User: Which surface of its target does this nanobody cover? The target is a eukaryotic ribosomal protein/NADH dehydrogenase domain-containing protein.

Target sequence: MASKLALNAAVSELRFVLCQSSPSSAGTREFVSKSYEAIKKANPRLPVLIREAAGAEPSLFVRTAPQGVEKRLSLANLNAADVKKALESLAK

Starting nanobody: QVQLVESGGGLVQAGGSLRLSCAASGSFSNIISRGWYRQAPGKQRELVAAIIFEDSLRYADSVKGRFTLSRDNAKNTVYLQMNSLKPEDTAVYYCNVLADRAYWGQGTQVTVSS

Co-folded model of the target and the binder:
Amino acid sequence: MASKLALNAAVSELRFVLCQSSPSSAGTREFVSKSYEAIKKANPRLPVLIREAAGAEPSLFVRTAPQGVEKRLSLANLNAADVKKALESLAK
Amino acid sequence: QVQLVESGGGLVQAGGSLRLSCAASGSFSNIISRGWYRQAPGKQRELVAAIIFEDSLRYADSVKGRFTLSRDNAKNTVYLQMNSLKPEDTAVYYCNVLADRAYWGQGTQVTVSS
């Protein structure tokens, strides 16, 4: 189960941005709270940053080595399962 | 740079039909979803229908069996066919695309009279 969240080895950082209270971030909040531990377990050396900002559009940023290219996806109004699929689409 | 333009709204009698269109100018990379939300006076904006990851259709329970989401990728356009309209469907309908950011149209009014 944890191995299903193993990400591409080139991924050097994940960053989730979310709002603590907004409805648009609800799925992102749920995914992060329930899945953070599993992501770290499957990718123990990968920095996974959680940034909370009032009113923030929920977003996922993925940085890849060696070029350091960063890609962004909006997570607005996605449920937690959709957020997981977004992570998989961007980071695998 | 990217714009979403809705059309097809208007006034219709209960039981009638409307087809909404949302044309996108420009292109998106990494589209997560395309679809429609609506907001009635005094209510929160709610999902009506969306295509998620180009393979999953999601409908609000209140519209299942009456509304059909479809697309024409050659025209970069998403459609919402609304049948058996009820006064409760009266709202401003917004086109939405999720990609690197959330993109929204300006909204089109749908009014269903009894």
């Amino acid at each position: 189960m944890a191995s299903k969240l193993a990400l591409n080895a080139a991924v050097s950082e994940l960053r989730f941005v979310l709002c603590q209270s907004s409805p648009s971030s609800a799925g992102t909040r749920e995914f992060v709270s329930k899945s953070y531990e599993a992501i770290k377990k499957a990718n123990p050396r990968l920095p996974v940053l959680i940034r909370e900002a009032a009113g923030a559009e929920p977003s996922l940023f993925v940085r890849t080595a060696p070029q350091g290219v960063e890609k962004r996806l909006s997570l607005a109004n996605l449920n937690a399962a959709d957020v997981k699929k977004a992570l998989e689409s961007l980071a695998k | 740079q990217v714009q979403l333009v809705e059309s097809g709204g208007g006034l219709v009698q209960a039981g009638g039909s409307l087809r909404l269109s949302c044309a996108a100018s420009g292109s998106f990379s990494n589209i997560i979803s395309r679809g429609w939300y609506r907001q009635a006076p005094g209510k929160q904006r709610e999902l009506v229908a969306a295509i998620i990851f180009e393979d999953s259709l999601r409908y609000a329970d209140s519209v299942k069996g009456r509304f059909t989401l479809s697309r024409d990728n050659a025209k970069n356009t998403v459609y919402l066919q609304m049948n058996s309209l009820k006064p409760e469907d009266t709202a401003v309908y917004y086109c939405n695309v999720l990609a690197d950011r959330a993109y929204w149209g300006q909204g089109t009014q749908v009014t269903v009279s009894s």

Model: It covers the target's strand at R72 to S74, the following loop through L78, and a helix bearing D82, K85 and A86. CDR3 follows the strand, while CDR2 faces the helix. Numbering is sequential along each chain, without an antibody scheme. Every structure and binding effect here is computed, and none is measured.

User: With this design as the template, does F53N plus S56L make the binder stick better?

Model: No, predicted binding is far worse. In CDR2, F53 rests against target D82, K85 and A86, and S56 only grazes K85. The mutant docks differently, with N53 hydrogen-bonding to target K71 and L56 against target A10. Losing the ring may unseat CDR2, though either change could be responsible.

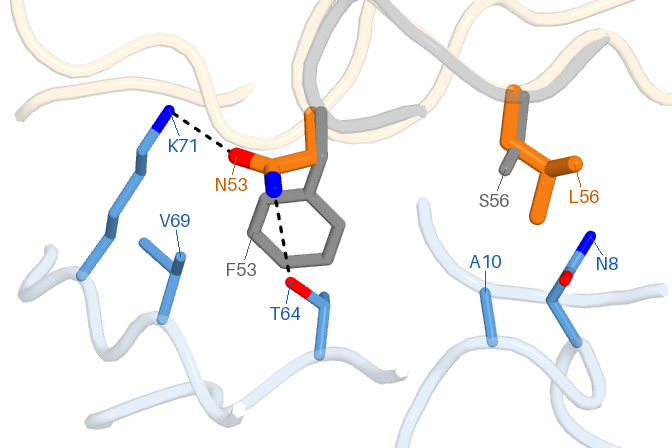
F53N and S56L near target A10 and K71, with the old binder laid onto the new pose, old side chains gray, new ones orange and target residues blue. The close-ups each come from a single predicted structure, whose polar contacts are dashed; the text goes by what most predictions agree on, which may be fewer bonds.

User: Tell me what L98Q with A102Q does to affinity.

Model: It raises predicted affinity. In CDR3, L98 lies against target A76 and L78, whereas Q98 hydrogen-bonds to the backbone of target S74 and A76. Q102 trades a backbone hydrogen bond to target E57 for contact with A76, and framework Y37 leaves target N77. An amide plausibly suits that exposed backbone. This mutant becomes the template.

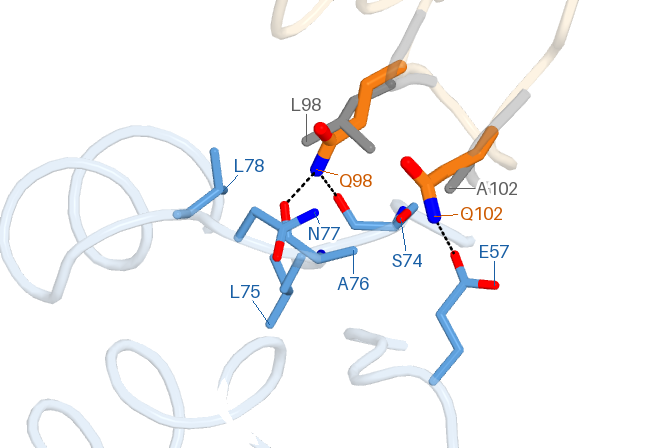
L98Q and A102Q with target E57, S74, A76 and L78.

User: Suppose A99L and R101S were present. Would the binder be poorer?

Model: Yes, much poorer in the prediction. L99 keeps the backbone bond to target S74, S101 removes a positive charge beside target R72, and binder D55 gains a salt bridge to target K85. These contacts don't explain the drop.

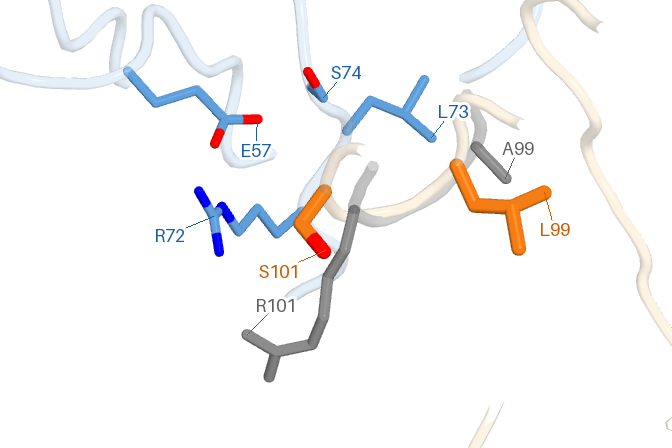
A99L and R101S with target E57, R72 and S74.

User: Would the I52T, R58Y mutant bind less well than the template?

Model: Yes, far less well, the prediction says. In the template's CDR2, I52 brushes target D82 and R58 forms a salt bridge with it. The mutant has no reliable docking, perhaps because tyrosine cannot supply that charge.

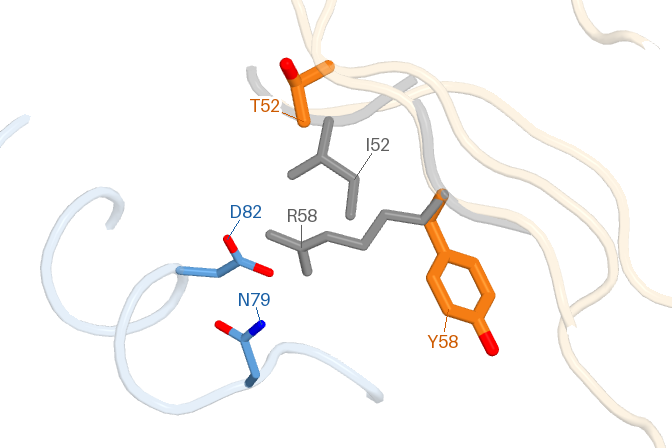
I52T and R58Y near target N79 and D82, laid onto the template's pose.

User: How do S56D and A99S alter recognition of the target?

Model: Predicted recognition improves. Position 56 makes no lasting contact before or after, and S99 keeps alanine's backbone bond to target S74, so the contacts leave the gain unexplained. Both changes join the template.

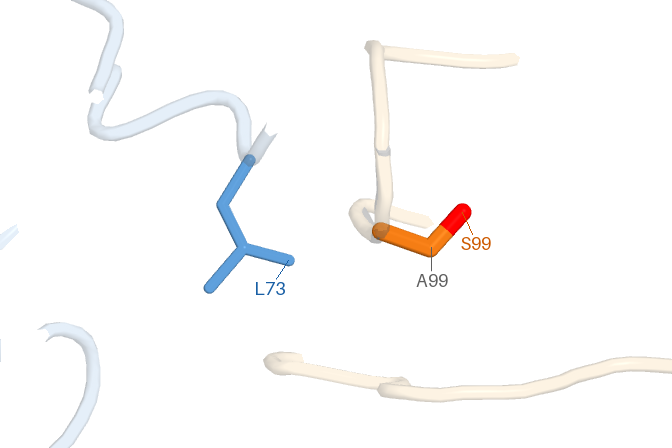
A99S beside target L73.

User: Estimate whether N30I with D100I improves, impairs or maintains binding.

Model: It is expected to impair binding severely. In CDR1, I30 settles against target L73, which N30 only skims. D100 makes backbone hydrogen bonds with target R72 and S74, while I100 keeps only the first and leans on R72. Losing that bond and the negative charge may outweigh the added packing.

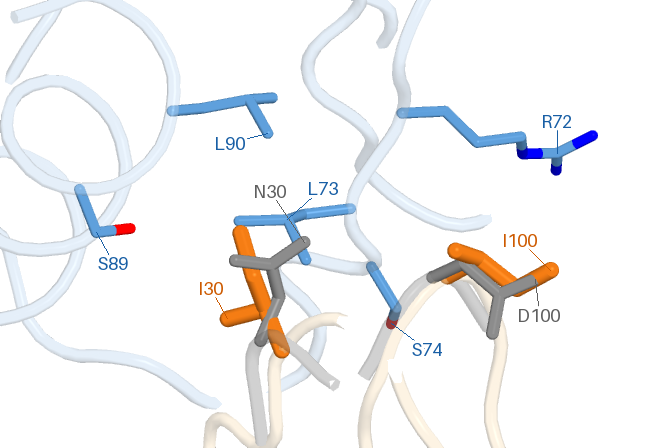
N30I and D100I with target R72, L73, S74 and L90.

User: Does R58H make the binder stick better?

Model: No, modelled binding is far worse. No dependable pose emerges. Histidine is shorter than arginine and mostly neutral, so it probably cannot replace the salt bridge to target D82.

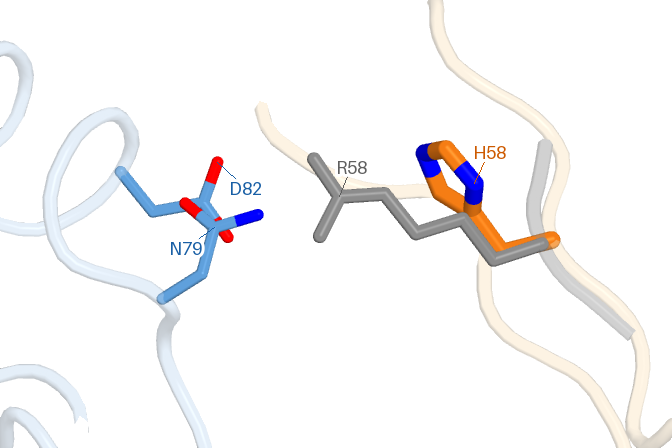
R58H near target N79 and D82, laid onto the template's pose.

User: What do I32V and Q102A do to affinity?

Model: They lower predicted affinity. V32 in CDR1 still touches target L73 and L78, with a smaller side chain. A102 swaps contact with target A76 for the earlier bond to E57, and binder Y37 returns to target N77. Binder Q98 also loses its bond to target S74, hinting that the two glutamines cooperate, though neither change is isolated.

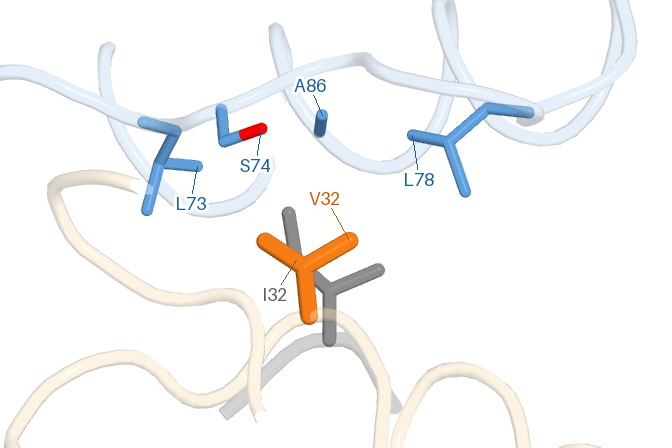
I32V with target L73, L78 and A86.

User: Suppose R58Y were present alone. Would the binder be poorer?

Model: Yes, far poorer by prediction. Again no credible pose forms, now without I52T. As with histidine, the likely cause is losing the charge pair with target D82.

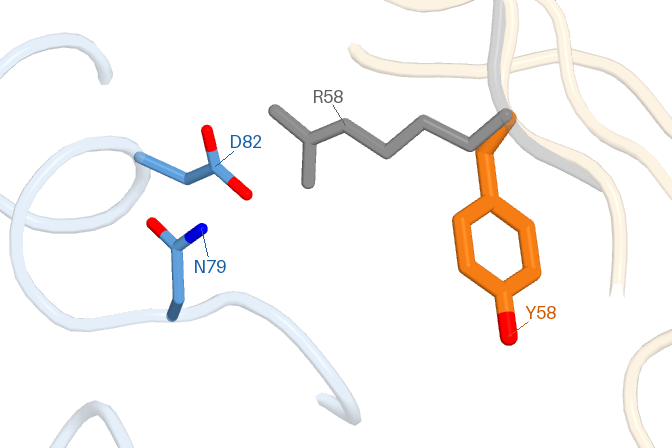
R58Y near target N79 and D82, laid onto the template's pose.

User: Would the D100G mutant bind less well than the template?

Model: Yes, it is predicted to bind less well. Glycine keeps both backbone bonds, to target R72 and S74. That suggests the aspartate side chain contributes too, perhaps by attracting R72.

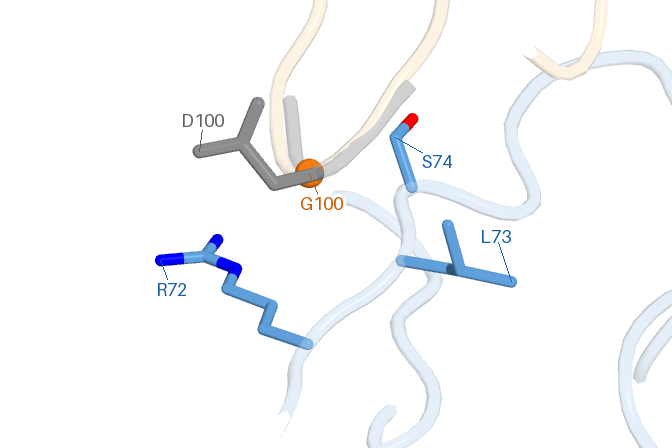
D100G with target R72, L73 and S74.

User: How does D100H alter recognition?

Model: Modelled recognition worsens. Histidine keeps both backbone bonds and lies against target R72, and binder R101 no longer sits close to that like charge. Apparently neither makes up for the missing acid.

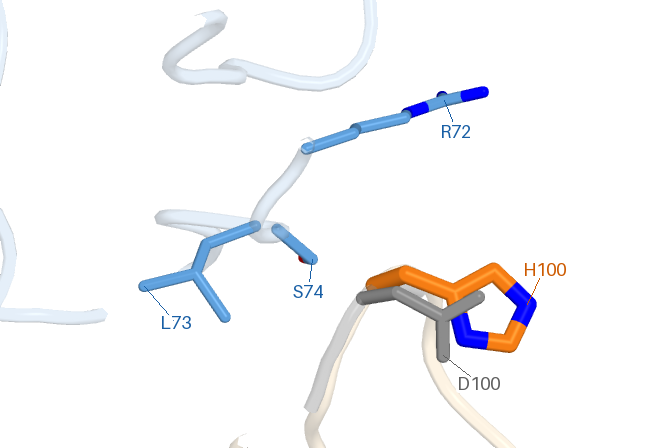
D100H with target R72, L73 and S74.

User: Estimate the effect of Q98L with Q102S.

Model: They likely impair binding badly, as no trustworthy complex is predicted. Leucine cannot make Q98's side-chain bonds to the backbone of target S74 and A76, and serine may be too short to reach A76 as Q102 does.

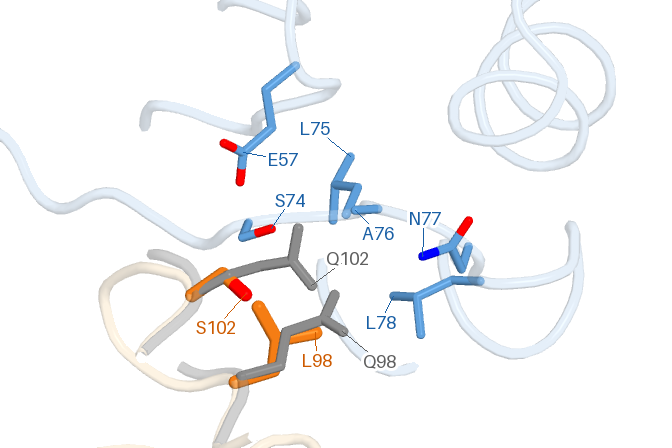
Q98L and Q102S near target S74 and A76, laid onto the template's pose.

User: Does D100W with R101I make the binder stick better?

Model: No, computed binding is far worse, with no settled pose. Two bulky hydrophobic residues replace the charged pair by target R72, probably a poor match for that polar site.

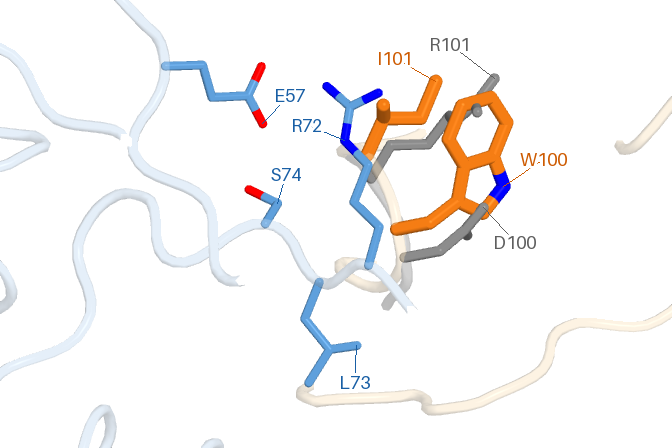
D100W and R101I with target E57, R72 and S74.

User: Tell me what D100Y does to affinity.

Model: It sharply lowers predicted affinity. Tyrosine rests on target R72 and keeps the S74 bond, but loses the backbone bond to R72. Binder R101's close approach to R72 also disappears. A large ring seems a poor substitute for the acid.

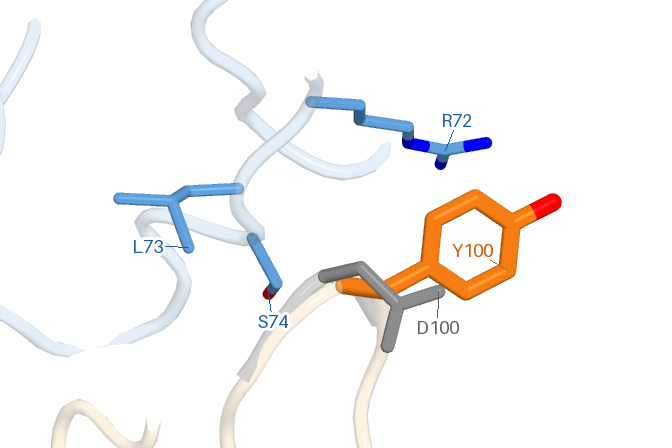
D100Y with target R72, L73 and S74.

User: Suppose Q98L were present alone. Would the binder be poorer?

Model: Yes, it is modelled as much poorer. The pose shifts, and L98 meets target L73 instead of bonding to the backbone of S74 and A76. The starting design docks with leucine here, but this template appears to rely on the amide.

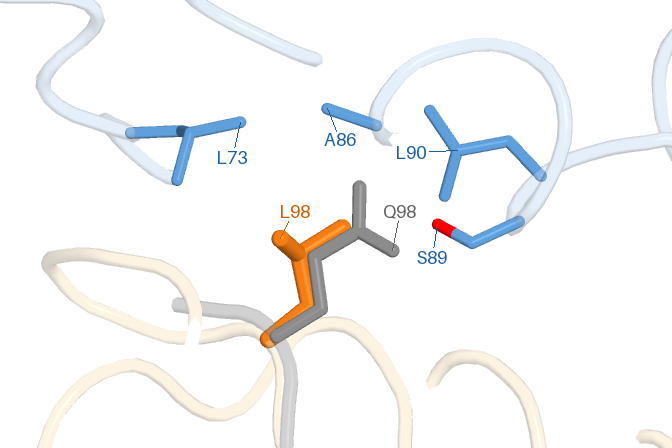
Q98L near target L73, A86 and L90, with the old binder laid onto the new pose.

User: Would the F53V, D100K mutant bind less well than the template?

Model: Yes, far less well in the model. V53 retains only target K85 among the ring's helix contacts. K100 loses the bond to target S74 and brings positive charge toward R72. Binder N30, I32 and I52 gain packing on target L90, A86 and D82 respectively, apparently without compensating.

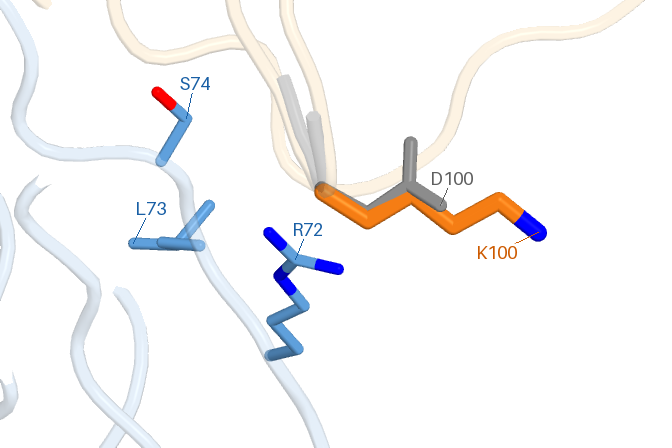
D100K with target R72, L73 and S74.

User: How does I52F alter recognition?

Model: Recognition is predicted to improve. Isoleucine just brushes target D82, while phenylalanine brushes L78 as well. The ring may fill space between loop and helix, though such light contacts explain little. I52F enters the template.

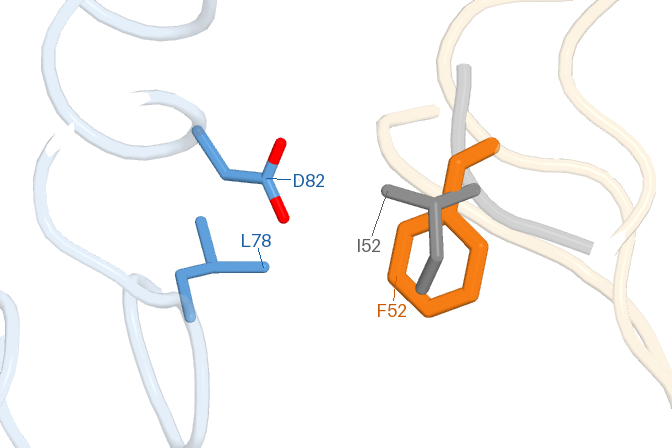
I52F with target L78 and D82.

User: Estimate the effect of D100E.

Model: It likely maintains binding, with little predicted difference. Glutamate keeps both backbone bonds and adds packing against target R72. Its retained negative charge probably explains the tolerance. The template keeps D100.

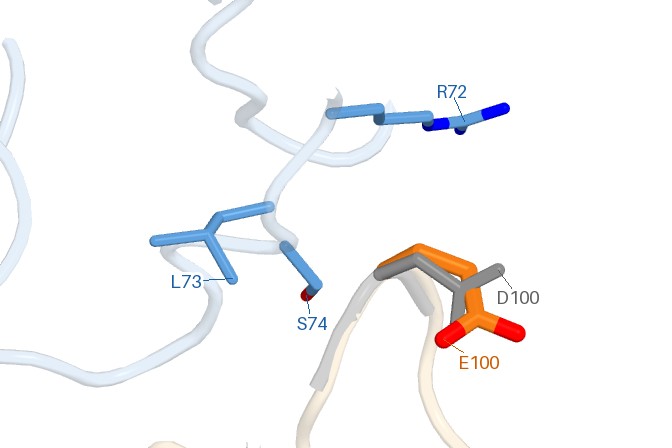
D100E with target R72, L73 and S74.

User: Does R58Y with D100G make the binder stick better?

Model: No, predicted binding is far worse, and docking is unreliable. The mutant removes the charges facing target D82 and R72, and each change is also unfavorable alone in the previous template.

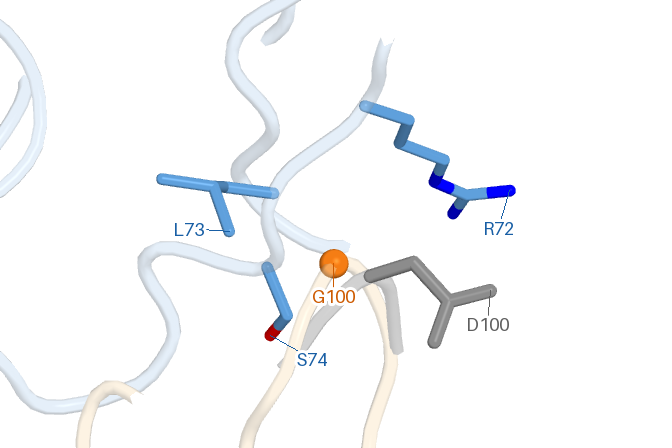
D100G near target R72, L73 and S74, laid onto the template's pose.

User: Which design is best overall?

Model: The one carrying I52F, S56D, L98Q, A99S and A102Q. It is predicted to bind far better than the start, with a confidently modelled interface.

Its sequence: QVQLVESGGGLVQAGGSLRLSCAASGSFSNIISRGWYRQAPGKQRELVAAIFFEDDLRYADSVKGRFTLSRDNAKNTVYLQMNSLKPEDTAVYYCNVQSDRQYWGQGTQVTVSS

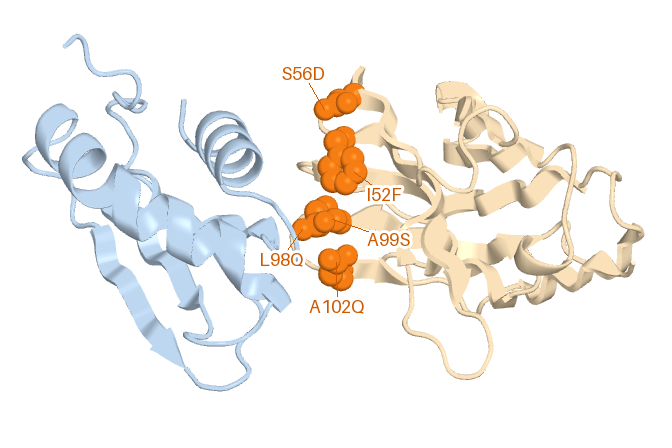
The whole final complex, with the target pale blue, the binder pale orange and changed side chains as orange spheres.

User: What does this target want from a binder?

Model: The predictions favor a CDR3 that hydrogen-bonds along the target's strand and loop, with glutamine at 98 for the backbone of S74 and A76, and aspartate or glutamate at 100 beside R72. At the helix they favor binder R58 paired with target D82, with phenylalanine at 52 nearby.

The best design also has I32 against target L73 and L78, F53 on the helix, a small residue at 99 and Q102 against target A76. Those preferences are less certain because these positions change only in pairs.

The predictions argue against giving up the arginine at 58, returning leucine to 98, or putting a neutral or positive residue at 100, especially a bulky one.